Scientist: The starting design is a nanobody against a coil-containing protein from an unclassified Caudoviricetes virus, possibly just one domain of it.

Target: MKVLMSRDNPEGWKAEELFAAVISDLEEKNSYLAEQGSATCSRIMDHNNFMIGRLKQCKEAQEGVMEYLSSQLGDDKGPSDPRV

Starting nanobody: QVQLQESGGGLVQAGGSLRLSCAASGGSFPLQSMAWFRQAPGKAREFAAGINDDGSRIDYEDSVKGRFTISRDNAKNTMYLQMNSLKPEDTAVYYCAADYAYYTSSARGESWYYYWGKGTQVTVSS

Structure prediction before any mutation:
Amino acid sequence: MKVLMSRDNPEGWKAEELFAAVISDLEEKNSYLAEQGSATCSRIMDHNNFMIGRLKQCKEAQEGVMEYLSSQLGDDKGPSDPRV
Amino acid sequence: QVQLQESGGGLVQAGGSLRLSCAASGGSFPLQSMAWFRQAPGKAREFAAGINDDGSRIDYEDSVKGRFTISRDNAKNTMYLQMNSLKPEDTAVYYCAADYAYYTSSARGESWYYYWGKGTQVTVSS
């Protein structure tokens, strides 16, 4: 099963948008965990924040590659991911 | 959860110096991005200085370059801001910020940081 956008999966995710969506879901989970107030929930939130940090880096790296390719090849107006 | 505690703020005359400290505790992972932000009265909170995990990457806002020095001591889990040649324009609440993401040019923005201290007041009188 393909998740990412490609010629064969045009309704798939752009990678940077997928990373943003997962970050948003983790932030929502953290809001719920914060309401619980337990030490266990606090440690899970810290783990989620670590994952968010890595996902932010992946998202920024992907945006940088897309910006570089746009400057070299002209604007890509299609749904293609440069890694397709 | 990471807790950040600033200290070292206070009242100082123009031309004087202060050293701010930010002690980090409670986290399970290394903090890869740390920064000082400041908010002057009636203004938006703005980036002042940022540092990566080992100090190999350091950024300063233009108005503080040459006067402020950011550093960190990972054995003490503490970040510092040495502020020299202080001006009345440096009057602000100074906030410590931290995140698990590796430091990049995006770390100059507030939205990069999940963890924040409550701030410490710096007042520079003429």
């Amino acid at each position: 099963m393909k998740v990412l956008m490609s010629r064969d999966n045009p309704e798939g995710w752009k990678a940077e948008e997928l990373f943003a969506a997962v970050i948003s879901d983790l932030e929502e989970k953290n809001s719920y965990l914060a309401e619980q107030g337990s030490a266990t929930c606090s440690r899970i939130m810290d783990h989620n924040n670590f994952m968010i940090g890595r996902l932010k880096q992946c998202k920024e790296a992907q945006e940088g590659v897309m910006e570089y390719l746009s400057s070299q090849l002209g604007d890509d107006k299609g749904p293609s991911d440069p890694r397709v | 959860q990471v807790q950040l505690q600033e200290s070292g703020g206070g009242l100082v005359q123009a031309g004087g110096s202060l050293r701010l400290s930010c002690a980090a505790s409670g986290g399970s992972f290394p903090l890869q991005s740390m920064a000082w932000f400041r908010q002057a009265p009636g203004k938006a909170r703005e980036f002042a200085a940022g540092i990566n995990d080992d100090g190999s990457r350091i950024d300063y806002e233009d108005s503080v370059k040459g006067r402020f020095t950011i550093s960190r001591d990972n054995a003490k889990n503490t970040m510092y801001l040495q502020m020299n040649s202080l001006k009345p324009e440096d009057t602000a609440v100074y906030y410590c910020a931290a995140d698990y993401a590796y430091y990049t040019s995006s770390a100059r923005g507030e939205s990069w940081y999940y963890y924040w201290g409550k701030g410490t007041q710096v007042t520079v009188s003429s």

How does it sit?

Colleague: Against a helical face, mostly through CDR3. Numbering sequentially along each chain, the binder's Y100 and Y115 meet the target's D46 and N49, D99 and W112 meet K56, and T104 and S106 reach E60. CDR1 touches D46 and F50, and framework Q1 rests on S42 and M45. Every structure and binding change here is a model's prediction, not an observation.

Scientist: The binder's A101 lies against the target's G53. What does A101V do?

Colleague: The variant ranks far worse and has no reliable pose. Valine branches right beside the backbone, which may be awkward so close to a helix.

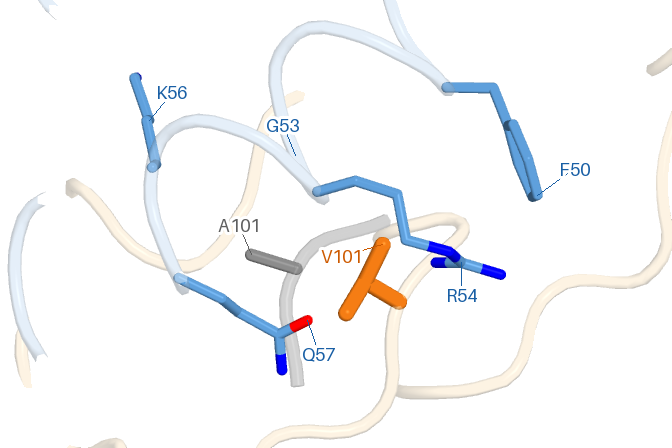
A101V near the target's G53 and K56, with the old side chain gray, the new one orange and target residues blue. Here and below, any dashes link polar atoms that lie close in one sampled model; only those that persist from model to model count as bonds in the text.

Scientist: And F29Y+A101F? In CDR1, F29 leans on the target's F50, while A101 has that G53 contact.

Colleague: It ranks about level with the start, which remains the incumbent. Y29 keeps F50 and adds packing and a hydrogen bond with the target's H47. F101 still meets G53, but the binder's T104 loses E60. Gains and losses may cancel, and bulk alone seems not to explain the valine result.

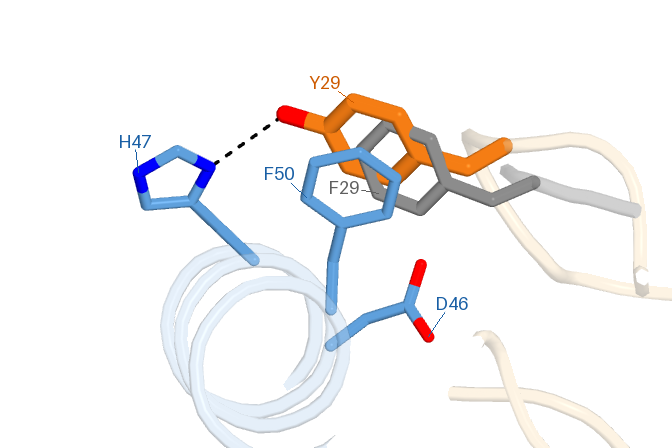
F29Y beside the target's D46, H47 and F50.

Scientist: G27 in CDR1 only grazes the target's D46. How does G27Y fare?

Colleague: It is less likely to bind, by the model, and its placement is uncertain. The loop may need glycine's flexibility or lack room for a ring.

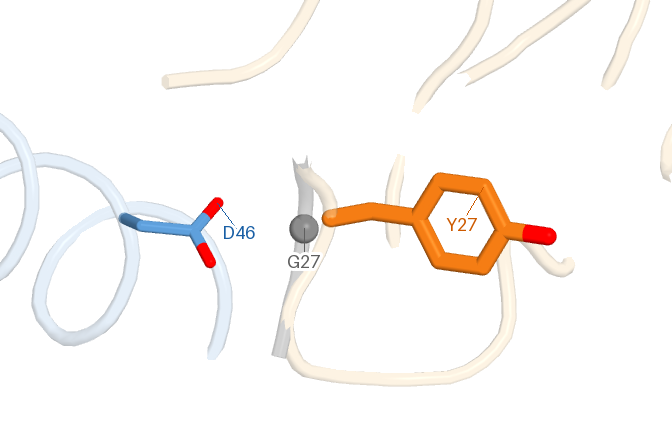
G27Y beside the target's D46.

Scientist: Take S106N+Y115W. S106 hydrogen-bonds to the target's E60, and Y115 to D46 and N49, also packing against the latter.

Colleague: That pair ranks far worse, with no dependable pose. Both substitutions alter hydrogen-bonding groups, and I can't divide the blame between them.

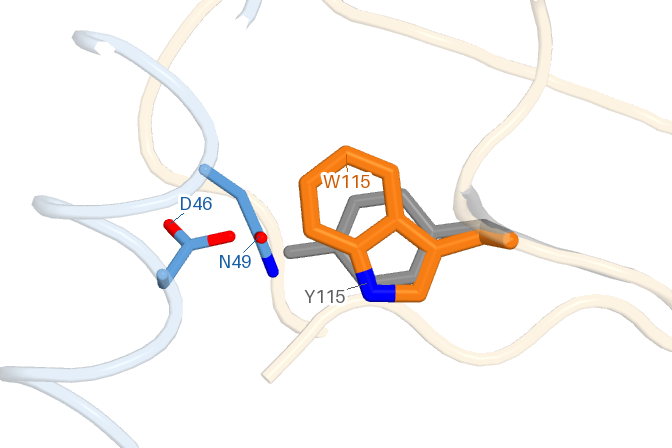
Y115W, laid onto the earlier pose, with the target's D46 and N49.

Scientist: W112 rests on the target's K56 and has a backbone hydrogen bond with it. What about W112R?

Colleague: Binding becomes less likely, by the model, and no clear pose emerges. Plausibly, a broad ring suits lysine's long side chain better than another positive charge does.

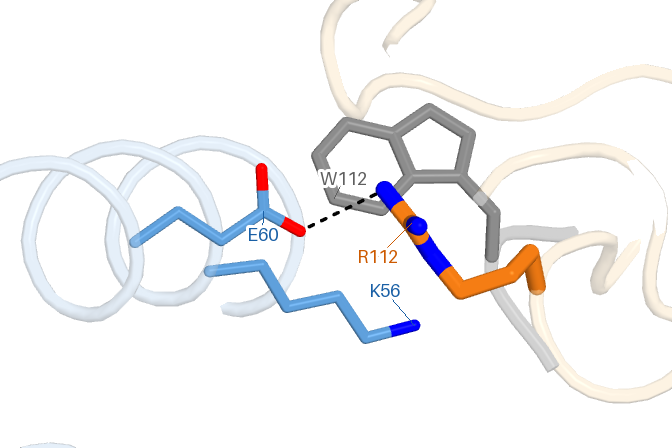
W112R with the target's K56 and E60.

Scientist: What happens with F29L, at the residue touching the target's F50?

Colleague: It ranks worse, and the model can't place it with confidence. Leucine is still hydrophobic, so the loss may lie in the flat ring's fit against F50.

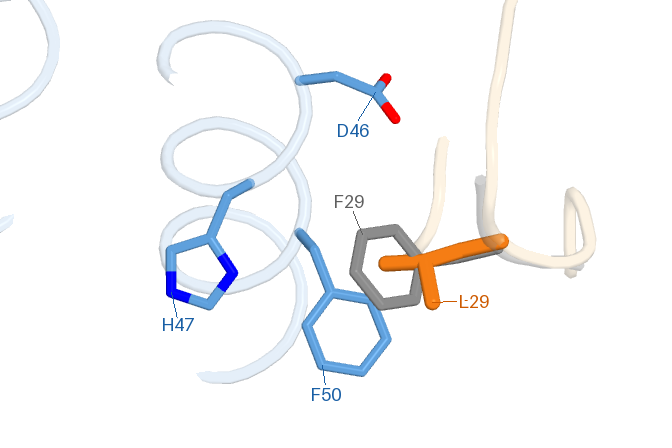
F29L, laid onto the earlier pose, near the target's H47 and F50.

Scientist: And Y115S, replacing the tyrosine that bonds to the target's D46 and N49?

Colleague: The ranking hardly moves, so the incumbent stays. S115 makes no lasting target contact. The binder's Q1 gains a backbone-to-backbone bond with S42, while Y102 comes off R54. The tyrosine's hydrogen bonds appear dispensable.

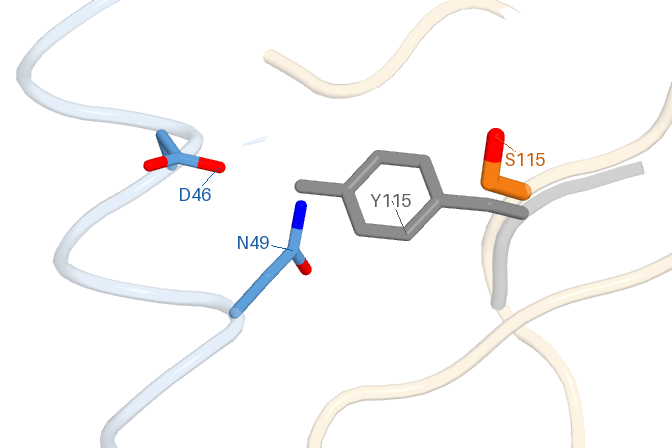
Y115S near the target's D46 and N49.

Scientist: D99 in CDR3 forms a salt bridge with the target's K56. How does D99E do?

Colleague: Worse in the ranking, and without a trustworthy pose. The charge is unchanged, so I suspect the extra methylene misplaces the carboxylate or disturbs the loop.

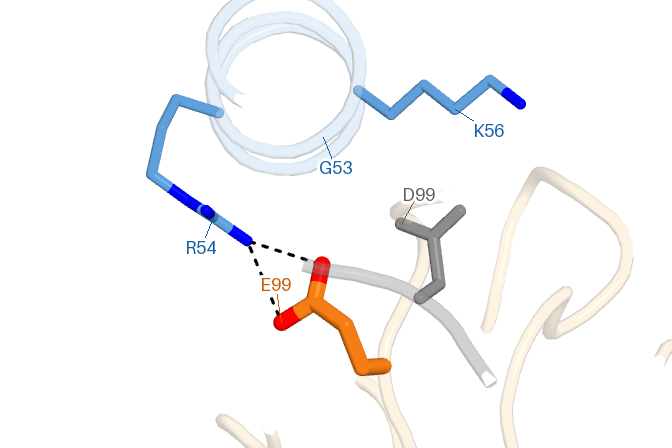
D99E near the target's R54 and K56.

Scientist: What of S106I, at the serine bonded to the target's E60?

Colleague: By the model, it is far less likely to bind, and its pose is unresolved. Isoleucine offers the carboxylate no hydrogen bond donor, which may be the cost.

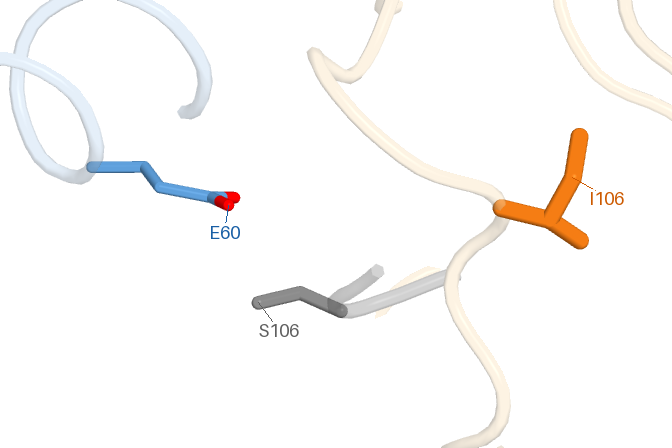
S106I, laid onto the earlier pose, beside the target's E60.

Scientist: Consider S28H+F29Y. S28 has a backbone hydrogen bond to the target's D46, and F29 lies on F50.

Colleague: This variant ranks better and becomes the incumbent. H28 keeps the backbone bond and packs against the target's R43. Y29 again adds H47 to its F50 contact, with a hydrogen bond. CDR1 covers more of the helix, which probably helps, though neither substitution appears alone to take the credit.

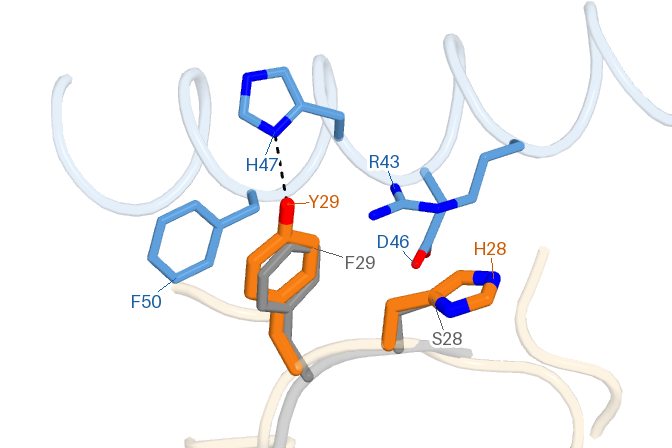
S28H+F29Y with the target's R43, D46, H47 and F50.

Scientist: In that design, Y102 packs against the target's R54 and Q57, with a backbone bond to Q57. What does Y102P do?

Colleague: It is more likely to bind, by the model, and is carried forward. P102 keeps only the packing on Q57, but elsewhere the binder's Y29 reaches D46, Q32 hydrogen-bonds to R54, and A101 touches K56. Proline may stiffen CDR3 in a useful shape and let its neighbours settle closer.

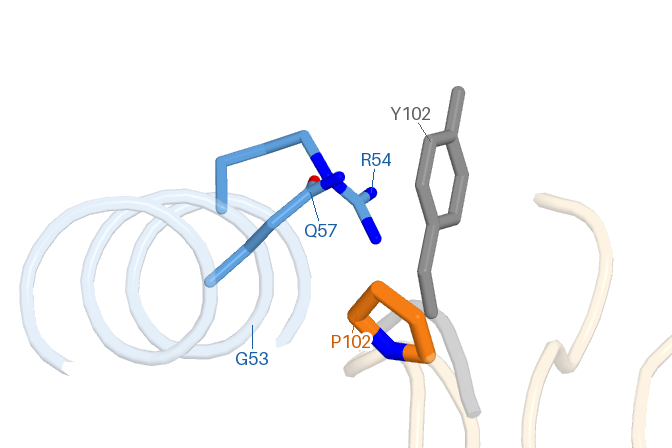
Y102P beside the target's R54 and Q57.

Scientist: Y100 lies across the target's D46, N49 and F50, hydrogen-bonding to D46 and, through backbone, to R54. And Y100F?

Colleague: It ranks far worse. F100 retains the packing and the backbone bond, and the binder's H28 even gains packing on D46. What disappears is the hydroxyl's bond to D46, which therefore looks crucial, perhaps because a covered carboxylate needs a polar partner.

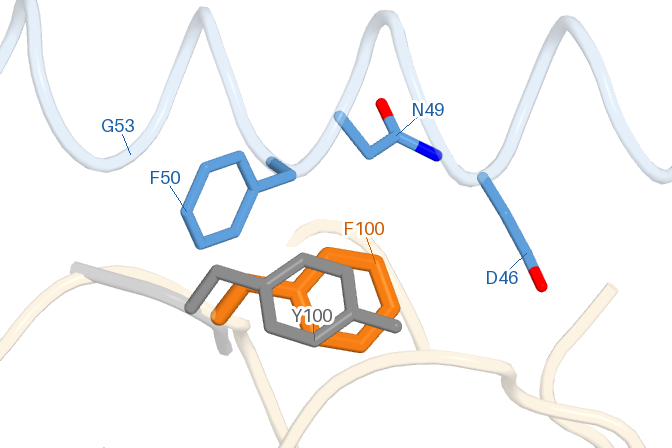
Y100F against the target's D46, N49 and F50.

Scientist: How does S106K compare, given serine's bond to the target's E60?

Colleague: About equally likely to bind, by the model, so serine stays. K106 packs on E60 and forms salt bridges with E60 and E63, but it sits near the target's positive K59, and the binder's T104 loses its bond to E60. Those effects may offset each other.

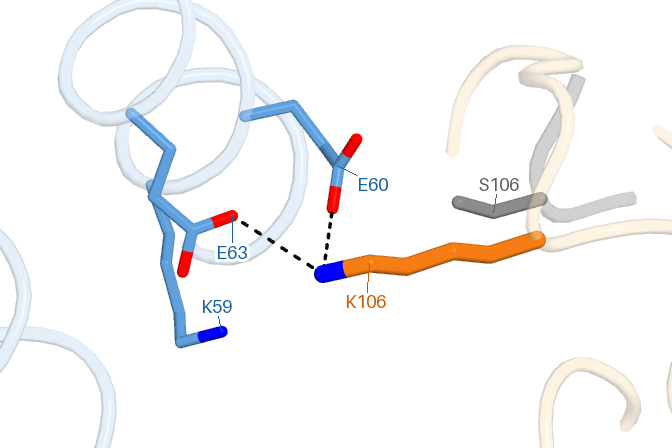
S106K among the target's K59, E60 and E63.

Scientist: A101 now touches both G53 and K56 on the target. What about A101G?

Colleague: There is no real change in rank, and alanine is kept. G101 only brushes G53 and R54, so the methyl seems to contribute little. With phenylalanine also tolerated in a pair, valine's trouble is more plausibly shape than size.

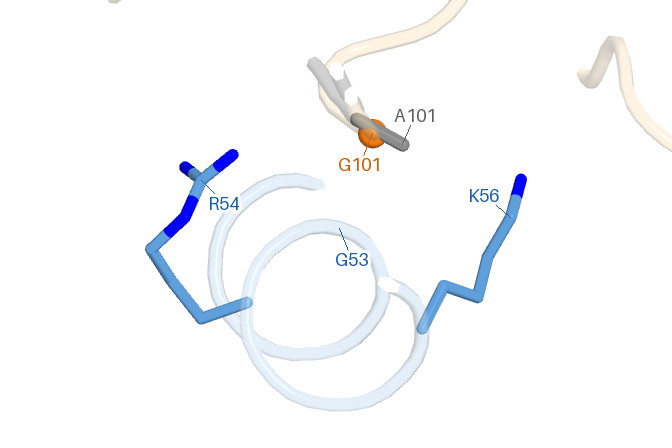
A101G near the target's G53, R54 and K56.

Scientist: Y29 packs against the target's D46, H47 and F50 and bonds to H47. What does Y29T give?

Colleague: A far worse ranking. The nanobody adopts a different pose, with T29 packing on and hydrogen-bonding to E60, well along the helix. That suggests the ring helps hold CDR1 at its original patch.

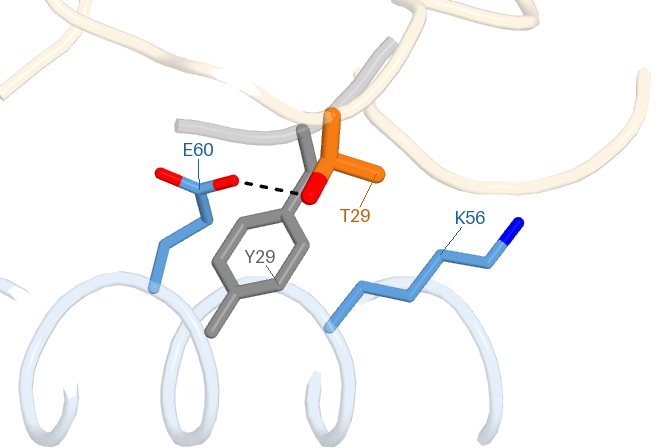
Y29T with the target's K56 and E60, the old binder laid onto the new pose.

Scientist: And Y29W, replacing the same tyrosine and its contacts?

Colleague: The model makes it far less likely to bind. W29 packs on D46 and F50 but loses H47 entirely, and the binder's W112 comes off E60. Being aromatic is apparently not enough, and the larger indole may fit poorly.

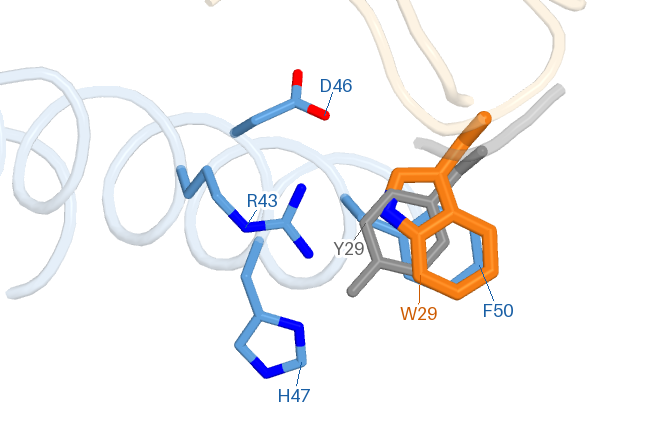
Y29W near the target's D46, H47 and F50.

Scientist: Take W112R+Y114Q. W112 now covers the target's K56 and E60, keeping its backbone bond, and Y114 rests on N49.

Colleague: Together they rank far worse. R112 scarcely reaches K56, while Q114 packs on N49 and bonds to its backbone. The binder also loses a hydrogen bond from H28 to D46, Y29's packing on D46 and Q32's bond to R54. W112R ranks worse alone in the starting design, so it probably contributes, but Y114Q's share is unknown.

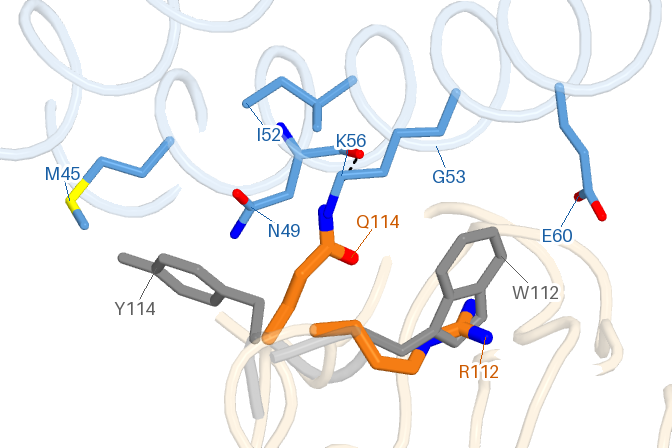
W112R+Y114Q with the target's N49, K56 and E60.

Scientist: What about Y115H? The tyrosine still bonds to the target's D46 and N49 and packs on N49.

Colleague: It ranks better, giving a new incumbent. H115 keeps just the packing on N49. The binder's Y114 leaves N49 to pack against the target's I52 and E27, hydrogen-bonding to E27. That shift may be the benefit. Serine brings no such gain, so a compact ring may free Y114 while still covering N49.

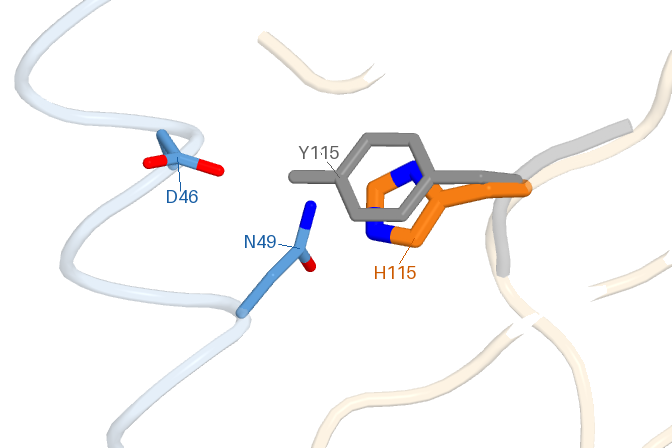
Y115H beside the target's D46 and N49.

Scientist: And S106V, where the serine still bonds to the target's E60?

Colleague: It is much less likely to bind, by the model, with no convincing pose. As with isoleucine, a branched hydrocarbon replaces a donor beside an acid. Lysine's tolerability fits a need for a polar partner there.

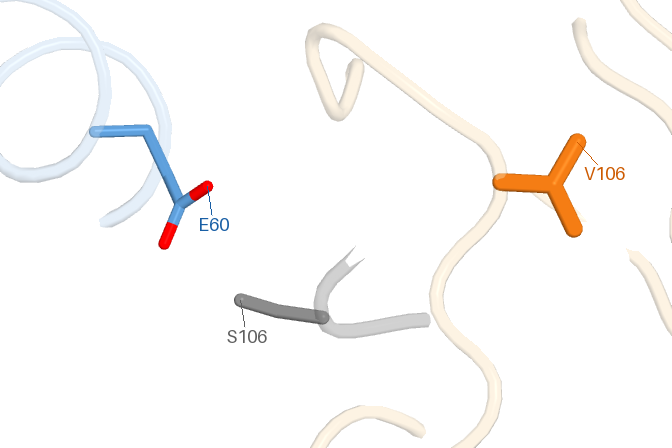
S106V, laid onto the earlier pose, beside the target's E60.

Scientist: Which design comes out best overall?

Colleague: The one carrying S28H+F29Y+Y102P+Y115H. It ranks far better than the start, though its predicted interface is only moderately confident.

Final nanobody: QVQLQESGGGLVQAGGSLRLSCAASGGHYPLQSMAWFRQAPGKAREFAAGINDDGSRIDYEDSVKGRFTISRDNAKNTMYLQMNSLKPEDTAVYYCAADYAPYTSSARGESWYYHWGKGTQVTVSS

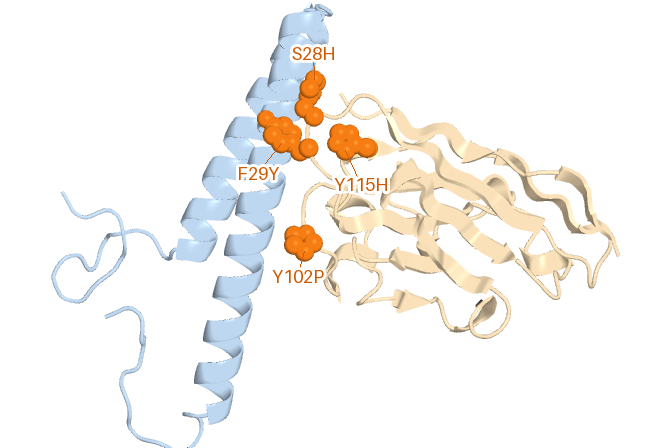
The whole final complex, with the target pale blue, the binder pale orange and the side chains that differ from the start as orange spheres.

Scientist: So what does this target want from a binder?

Colleague: The predictions favor precisely placed polar groups amid aromatic packing. The binder needs tyrosine at 100 for the target's D46, and does best with tyrosine at 29 for H47 and F50, alongside histidine at 28 for R43. The target's K56 suits the short acid D99 and the ring of W112. E60 favors a donor at 106, either serine or lysine. Proline at 102 and histidine at 115 help, apparently by letting other residues engage, including Y114 at the target's E27 and I52.

The predictions argue against removing Y100's hydroxyl, lengthening D99, or placing arginine at 112. They also disfavor tyrosine at 27, valine at 101, valine or isoleucine at 106, and leucine, threonine or tryptophan at 29.